Q: What is the target?

A: It is a protein with a cro/C1-type helix-turn-helix domain, and the binder is a nanobody. All structures and binding effects here are predictions and may be mistaken.

Q: The target sequence is: MTKEERDQQIADLYVDGKSASALARDFALSVPSIRAIIAAKGVKASQRKKVENAEHPGQPVRRTLGRTHERLGETLAFSRAIELKHTRKEASERLGWTVHKVAAVETGRYEVTLTDLMDLSGYTKKHVGELIRL

The starting nanobody is: QVQLQESGGGLVQAGGSLRLSCAASGNIFRNNYVGWYRQAPGKERELVAGILGEELTNYADSVKGRFTISRDNAKNTVYLQMNSLKPEDTAVYYCAVVEFSPASDTPTPKYWGQGTQVTVSS

In silico complex, binder last:
């Protein structure tokens, strides 16, 4: 596959609704590289297909990264707010994260790394298996 | 509109058991933390046990191993099974719902029941 063919395929999939993060994984590129390709192809956010929200028509569907991330987020919110009695700001300071990252992880919308999981294990005092709850 | 109703309190001898129930008039237990709290005379209200979802539970140290919180989503009810009761467990027990929302960084109980008395005699 030529670079031009690859870059056009990336742009087409983005228009079809694939996220930049998903494209980065699928094509083994960084997210900034994906965004540069999309920009170079002239694709605007207004050109992307919308996924309809059946329960709240007219609003975009807010997706999580899946059940494992949802369970991690629930466990973090429980440990932070109920067990430790921390605000999201206090948690962000102890984790070295932004408050927005704490919120995104808690709602299952952030792709955590292994380093993030180890930081969370230290913060919550829970083993990784408890955090993921497989 | 939203109402929580505790039941199952009463007088029991030390070493005995009681099961408290908390029923809701709406589907407010789904996705919310539900806690049992107690208040003894002259003391502050303290968390005894709580449950989030189906399996995330926490307990005060003073009740671990003796009390078990559970829920029945079909009946919209949360239970507190209290075993090996001691005179120091004597208190008014309250059910409460804590809403987790982006607007509440330090979530506090939003809905309270009226309480049910538990008295443990020696």
């Amino acid at each position: 596959m030529t670079k031009e063919e690859r870059d056009q395929q990336i742009a087409d999939l983005y228009v079809d609704g694939k996220s930049a993060s998903a494209l980065a994984r699928d094509f083994a590129l960084s997210v900034p590289s994906i965004r540069a390709i999309i920009a170079a192809k002239g694709v605007k956010a207004s050109q992307r297909k919308k996924v309809e929200n059946a329960e709240h028509p007219g609003q975009p569907v807010r997706r999580t990264l899946g059940r494992t991330h949802e369970r991690l987020g629930e466990t973090l919110a429980f440990s932070r707010a109920i067990e430790l009695k921390h605000t999201r700001k206090e948690a962000s300071e102890r984790l070295g994260w932004t408050v927005h990252k704490v919120a995104a992880v808690e709602t299952g919308r952030y792709e955590v790394t292994l380093t993030d999981l180890m930081d969370l294990s230290g913060y919550t005092k829970k083993h990784v298996g408890e955090l993921i709850r497989l | 509109q939203v109402q929580l109703q505790e039941s199952g309190g009463g007088l029991v001898q030390a070493g005995g058991s009681l099961r408290l129930s908390c029923a809701a008039s709406g589907n407010i237990f789904r996705n919310n933390y539900v806690g049992w709290y107690r208040q003894a005379p002259g003391k502050e209200r303290e968390l005894v046990a709580g449950i989030l979802g189906e399996e995330l539970t926490n307990y005060a140290d003073s009740v671990k191993g003796r009390f078990t919180i559970s829920r029945d989503n079909a009946k919209n009810t949360v239970y507190l099974q209290m075993n090996s009761l001691k005179p120091e467990d004597t208190a008014v027990y309250y059910c409460a719902v804590v809403e987790f929302s982006p607007a509440s960084d330090t979530p506090t109980p939003k809905y309270w029941g009226q309480g049910t008395q538990v008295t443990v005699s020696s």

Numbering runs sequentially along each chain. Where is the site?

A: It centres on a target helix, where nonpolar F78, A81 and I82 lie beside charged E74 and R80. The nanobody meets it with Y33 in CDR1, L52, L56 and N58 in CDR2, and F100, D105 and P107 in CDR3.

Q: Assess whether the first candidate, L52V/L56S, damages binding.

A: It does; predicted binding suffers. Both CDR2 leucines rest against target E74 and F78, with L56 also reaching R133, and the candidate cannot be placed reliably. Smaller side chains probably leave F78 poorly covered.

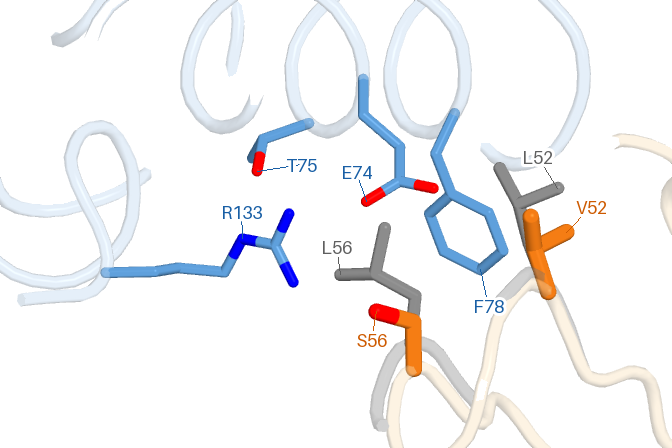
L52V/L56S on the earlier pose near target E74 and F78, with old side chains gray, new ones orange and target residues blue. Dashes in these pictures mark polar contacts in a single prediction; the text goes by what most predictions agree on, which may be fewer bonds.

Q: Is E55R/S104V a gain or a loss?

A: A predicted gain, so it becomes the working design. In CDR2, E55 pairs with target R133, whereas R55 pairs with E74 and hydrogen-bonds to T75 and the R71 backbone, despite R71's like charge. V104 in CDR3 only grazes the target, while nearby D105 gains a salt bridge to target R80. The charge reversal looks the likelier cause, but neither mutation appears alone.

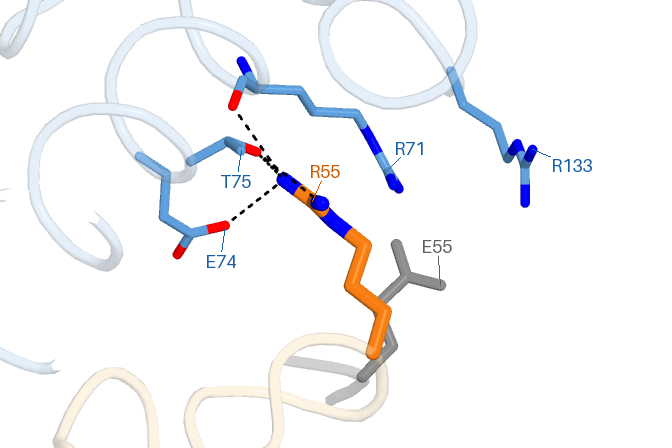
E55R with target R71, E74, T75 and R133.

Q: Determine whether binding rises after L52Y.

A: Yes, it rises sharply in the prediction, and Y52 joins the working design. Tyrosine touches the same target residues as leucine, E74 and F78, but its broad ring may fit them better. CDR3 also adjusts: F100 reaches target A81, P102 moves from target T107 to E74, and the V104 backbone hydrogen-bonds to target R80.

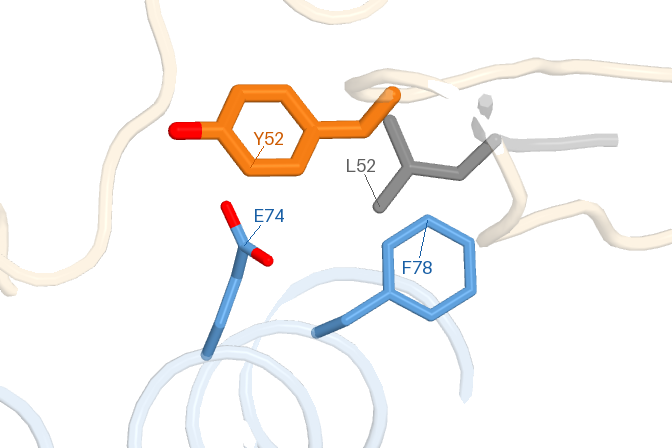
L52Y beside target E74 and F78.

Q: Does the P102D candidate hold on as well as the working design?

A: No, it is expected to hold far less well. P102 lies against target E74 and bonds through its backbone to R88. Aspartate forms a salt bridge with R88 instead, but the nanobody shifts, losing V104's hydrogen bond and D105's salt bridge to target R80. Proline's rigidity probably keeps CDR3 in shape.

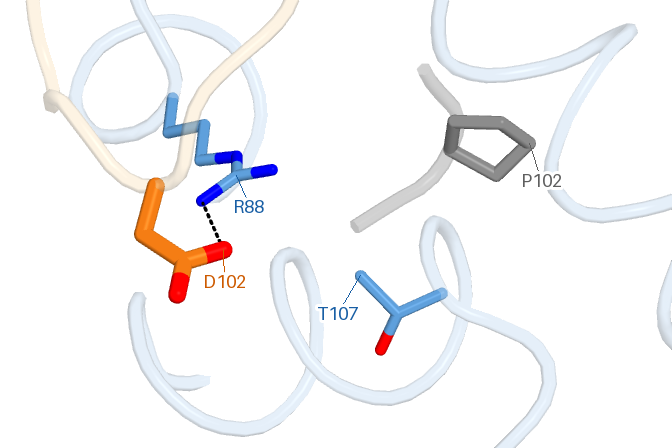
P102D near target R88 and T107, with the old binder laid onto the new pose.

Q: Assess whether P107S harms binding.

A: It does; computed binding suffers badly. The nanobody's P107 sits against target A81 and I82, whereas serine offers a hydrogen bond to the A81 backbone. That seems poor compensation for a rigid ring on a nonpolar patch.

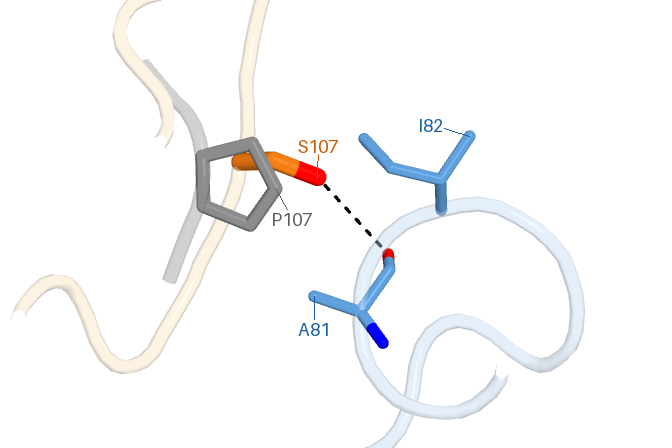
P107S beside target A81 and I82.

Q: Is T57R a gain or a loss?

A: Seemingly neither; the prediction is a wash, and T57 stays. Either side chain at this CDR2 position only brushes target F78 and E83, and arginine forms no salt bridge with the glutamate.

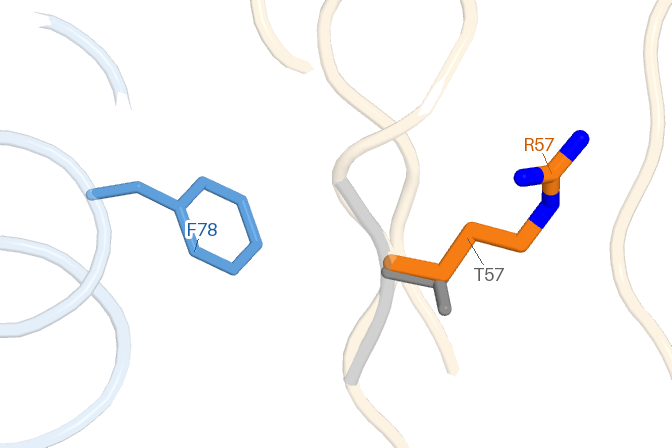
T57R near target F78.

Q: Determine whether binding rises after P102N/P107R.

A: No, it is predicted to fall. N102 hydrogen-bonds to target R88 but leaves E74, while R107 keeps A81 and trades I82 for K85. The nanobody repositions, and the backbone bonds from V104 and D105 to target R80 disappear. This again suggests that the prolines organize CDR3.

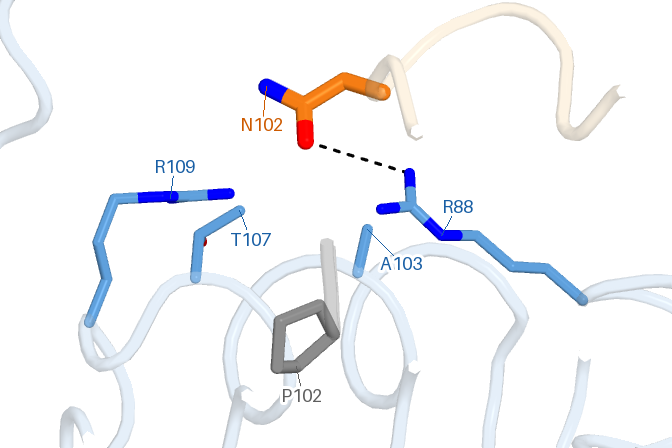
P102N near target R88 and T107, with the old binder laid onto the new pose.

Q: Does Y33W/Y52D hold on as well?

A: No, its predicted hold is much weaker, with no dependable binding position. Y33 covers target F78 and I82, and Y52 covers E74 and F78. Tryptophan may be too bulky, and aspartate would put negative charge beside E74; either could be responsible.

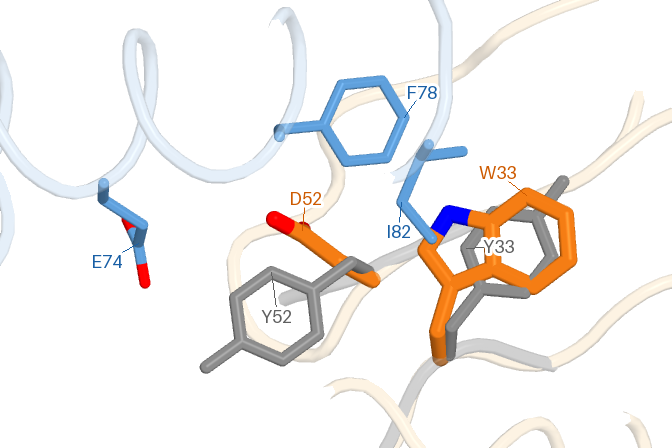
Y33W/Y52D on the earlier pose near target E74, F78 and I82.

Q: Assess whether Y52K/N58Y damages binding.

A: It does, severely, in the prediction. K52 still touches target F78 and forms a salt bridge with E74. Where N58 meets only F78, Y58 also reaches I82 and E83 and hydrogen-bonds to K85. Yet the nanobody shifts and V104 loses its bond to target R80, so the added contacts may come at the expense of overall fit.

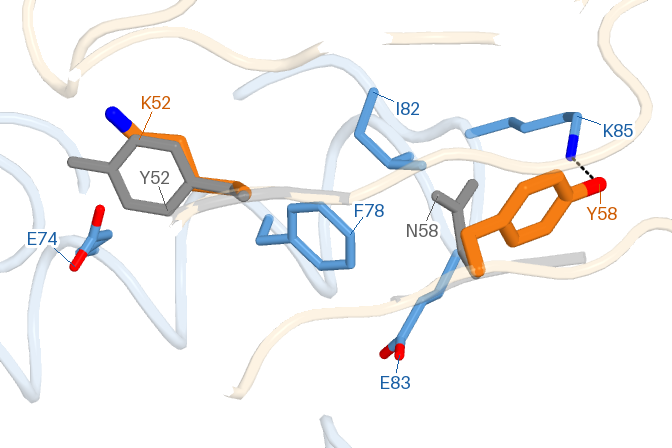
Y52K/N58Y with target E74, F78, I82 and K85, the old binder laid onto the new pose.

Q: Is R55W a gain or a loss?

A: A large predicted loss. In this comparison R55 only skims target R71, while tryptophan skims R71 and R133 and the pose changes. Such light contacts do not explain the size of the drop.

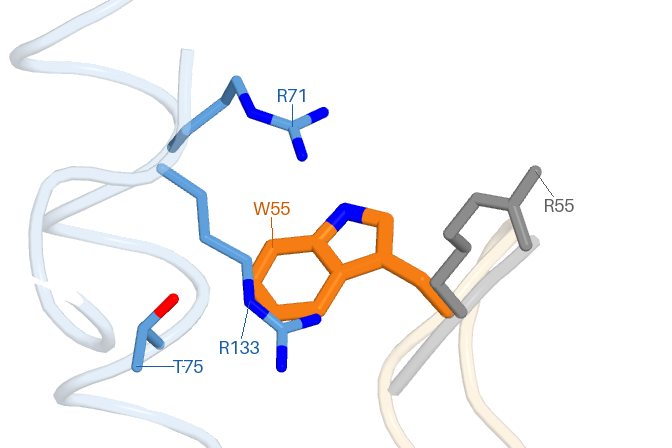
R55W near target R71, T75 and R133, with the old binder laid onto the new pose.

Q: Determine whether binding rises after N58Y/F100T.

A: No, computed binding falls steeply. Y58 again extends from target F78 to I82 and E83. F100 spans target A77, F78, A81 and I82, while the smaller threonine makes no lasting contact. The nanobody moves and V104's bond to target R80 goes. Losing the ring is a plausible cause, though Y58 may contribute.

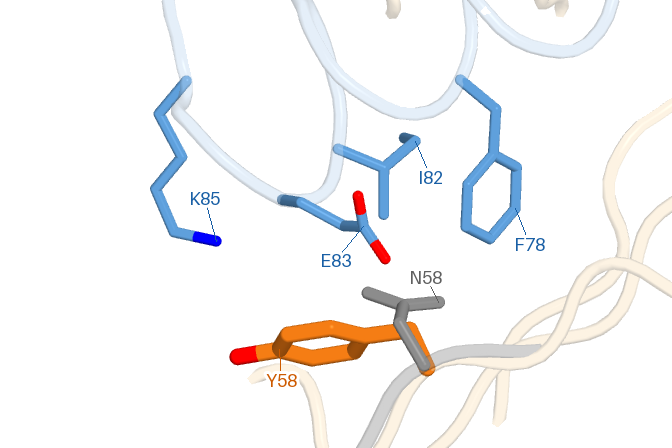
N58Y near target F78, I82 and E83, with the old binder laid onto the new pose.

Q: Does F100N hold on as well?

A: No, it is modelled as far weaker, and no trustworthy pose emerges. With this mutation isolated, the inference is firmer: the target's nonpolar patch from A77 to I82 suits a large hydrophobic side chain, which asparagine cannot replace.

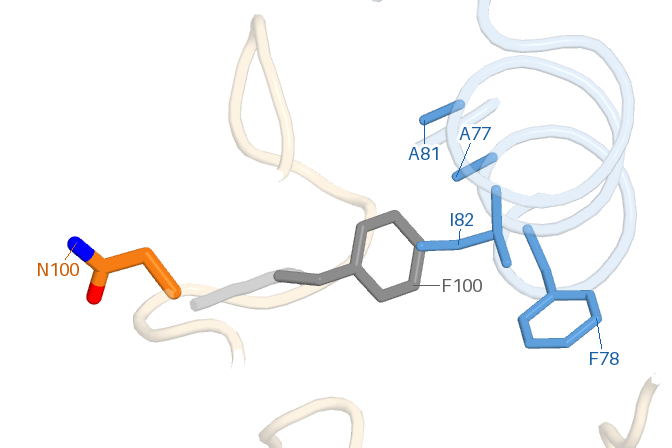
F100N on the earlier pose near target A77, F78, A81 and I82.

Q: Assess whether Y52H/L56F harms binding.

A: It does; predicted binding drops heavily. Histidine keeps target F78 but gives up tyrosine's contact with E74, while F56 adds T75 to leucine's E74 and F78. V104 loses its bond to target R80. The smaller ring at 52 may fit too loosely, or the larger residue at 56 may crowd the site.

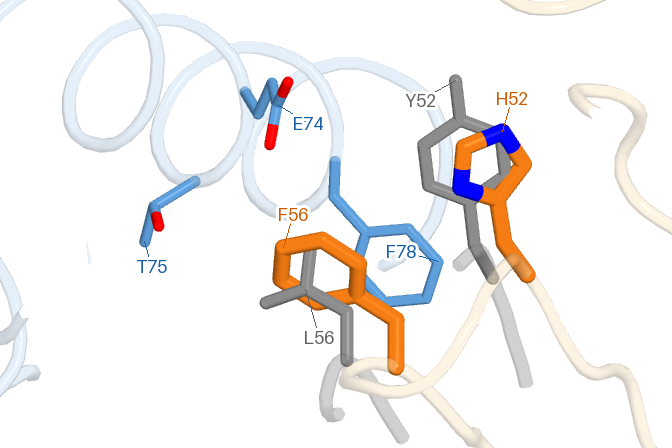
Y52H/L56F with target E74, T75 and F78.

Q: Is N58Q a gain or a loss?

A: A large loss, by the prediction. Glutamine leaves target F78 to touch E83 and hydrogen-bond to the I82 backbone, and the pose shifts. Together with the Y58 candidates, this suggests that longer side chains here displace the nanobody.

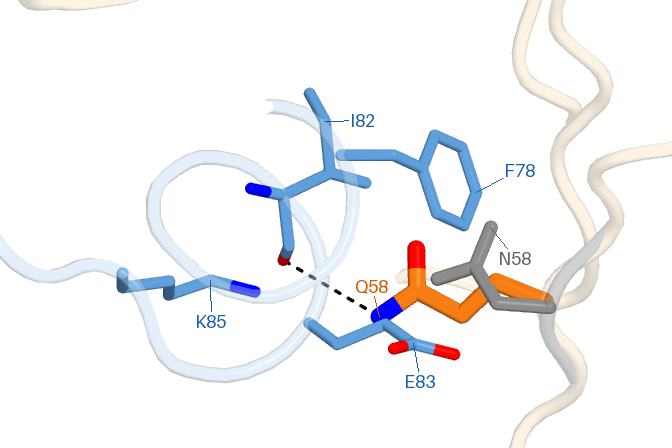
N58Q near target F78, I82 and E83, with the old binder laid onto the new pose.

Q: Determine whether binding rises after F100Y.

A: No, it is expected to fall, though less than with asparagine. Tyrosine stays against target A77, F78 and I82 and hydrogen-bonds to the backbone of A77 and F78, but loses A81. The ring probably preserves part of the fit, while the hydroxyl suits this nonpolar spot poorly.

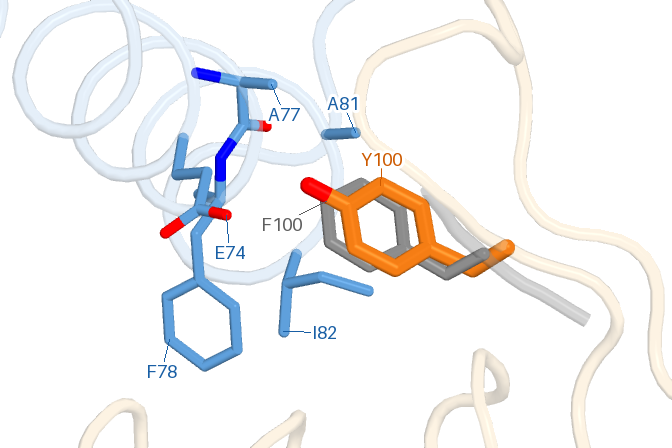
F100Y with target A77, F78, A81 and I82.

Q: Does I28V/A103Y hold on as well?

A: Yes, and even better in the prediction, so both mutations enter the working design. Position 28 in CDR1 has no stable target contact with either residue. In CDR3, A103 only grazes target R88 and T107, whereas Y103 settles against D16, V51 and T107 as the pose adjusts. That added surface probably explains the gain, although A103Y never appears alone.

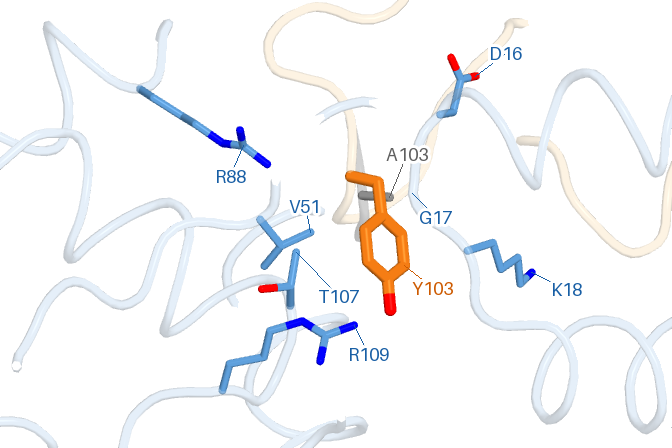
A103Y near target D16, V51 and T107, with the old binder laid onto the new pose.

Q: Assess whether Y33R/L56F damages binding.

A: It does; modelled binding suffers greatly. Arginine loses Y33's hold on target F78 and I82, while F56 touches E74, T75 and F78, as L56 now does. The nanobody shifts and V104's bond to target R80 breaks. The missing tyrosine seems the likelier cause, but both candidates carrying F56 fare badly.

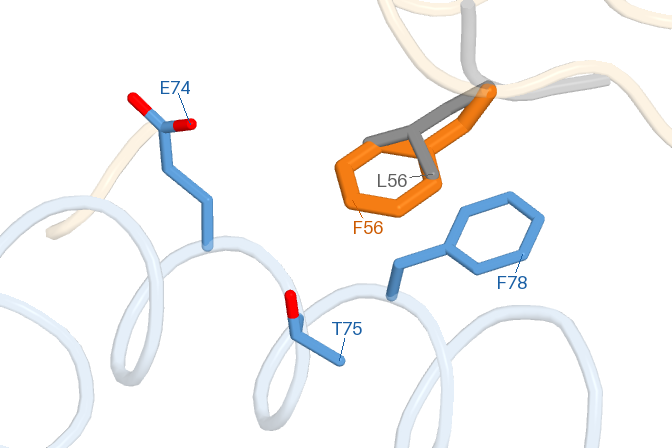
L56F with target E74, T75 and F78, the old binder laid onto the new pose.

Q: Which design is best overall?

A: The one carrying I28V/L52Y/E55R/A103Y/S104V. It is predicted to bind far better than the start, with a confidently modelled interface.

Its sequence is: QVQLQESGGGLVQAGGSLRLSCAASGNVFRNNYVGWYRQAPGKERELVAGIYGERLTNYADSVKGRFTISRDNAKNTVYLQMNSLKPEDTAVYYCAVVEFSPYVDTPTPKYWGQGTQVTVSS

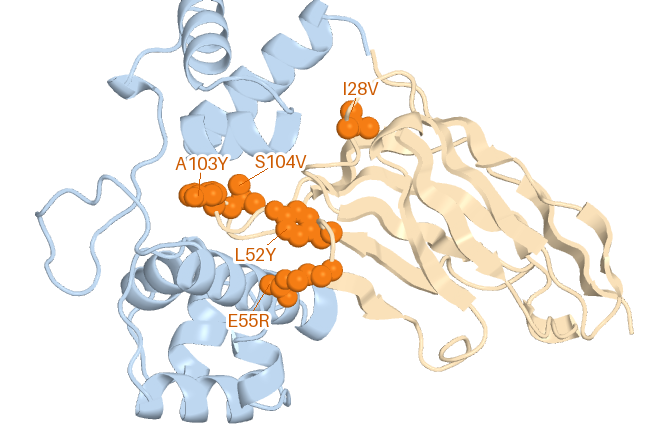
The final complex, with the target pale blue, the nanobody pale orange and the changed side chains as orange spheres.

Q: What does this target want from a binder?

A: The predictions favor aromatic and nonpolar cover around target F78, A81 and I82, supplied by the nanobody's Y33, Y52, L56, F100 and P107, with a compact N58 alongside. They favor arginine at 55 near target E74 and T75, and probably tyrosine at 103 to reach target D16 and V51. They also favor keeping both CDR3 prolines, with V104 and D105 bonding to target R80.

They disfavor polar replacements for F100 or those prolines, longer side chains at 58 and tryptophan at 55. On this surface, a new salt bridge or hydrogen bond is not expected to make up for lost packing or a disturbed CDR3.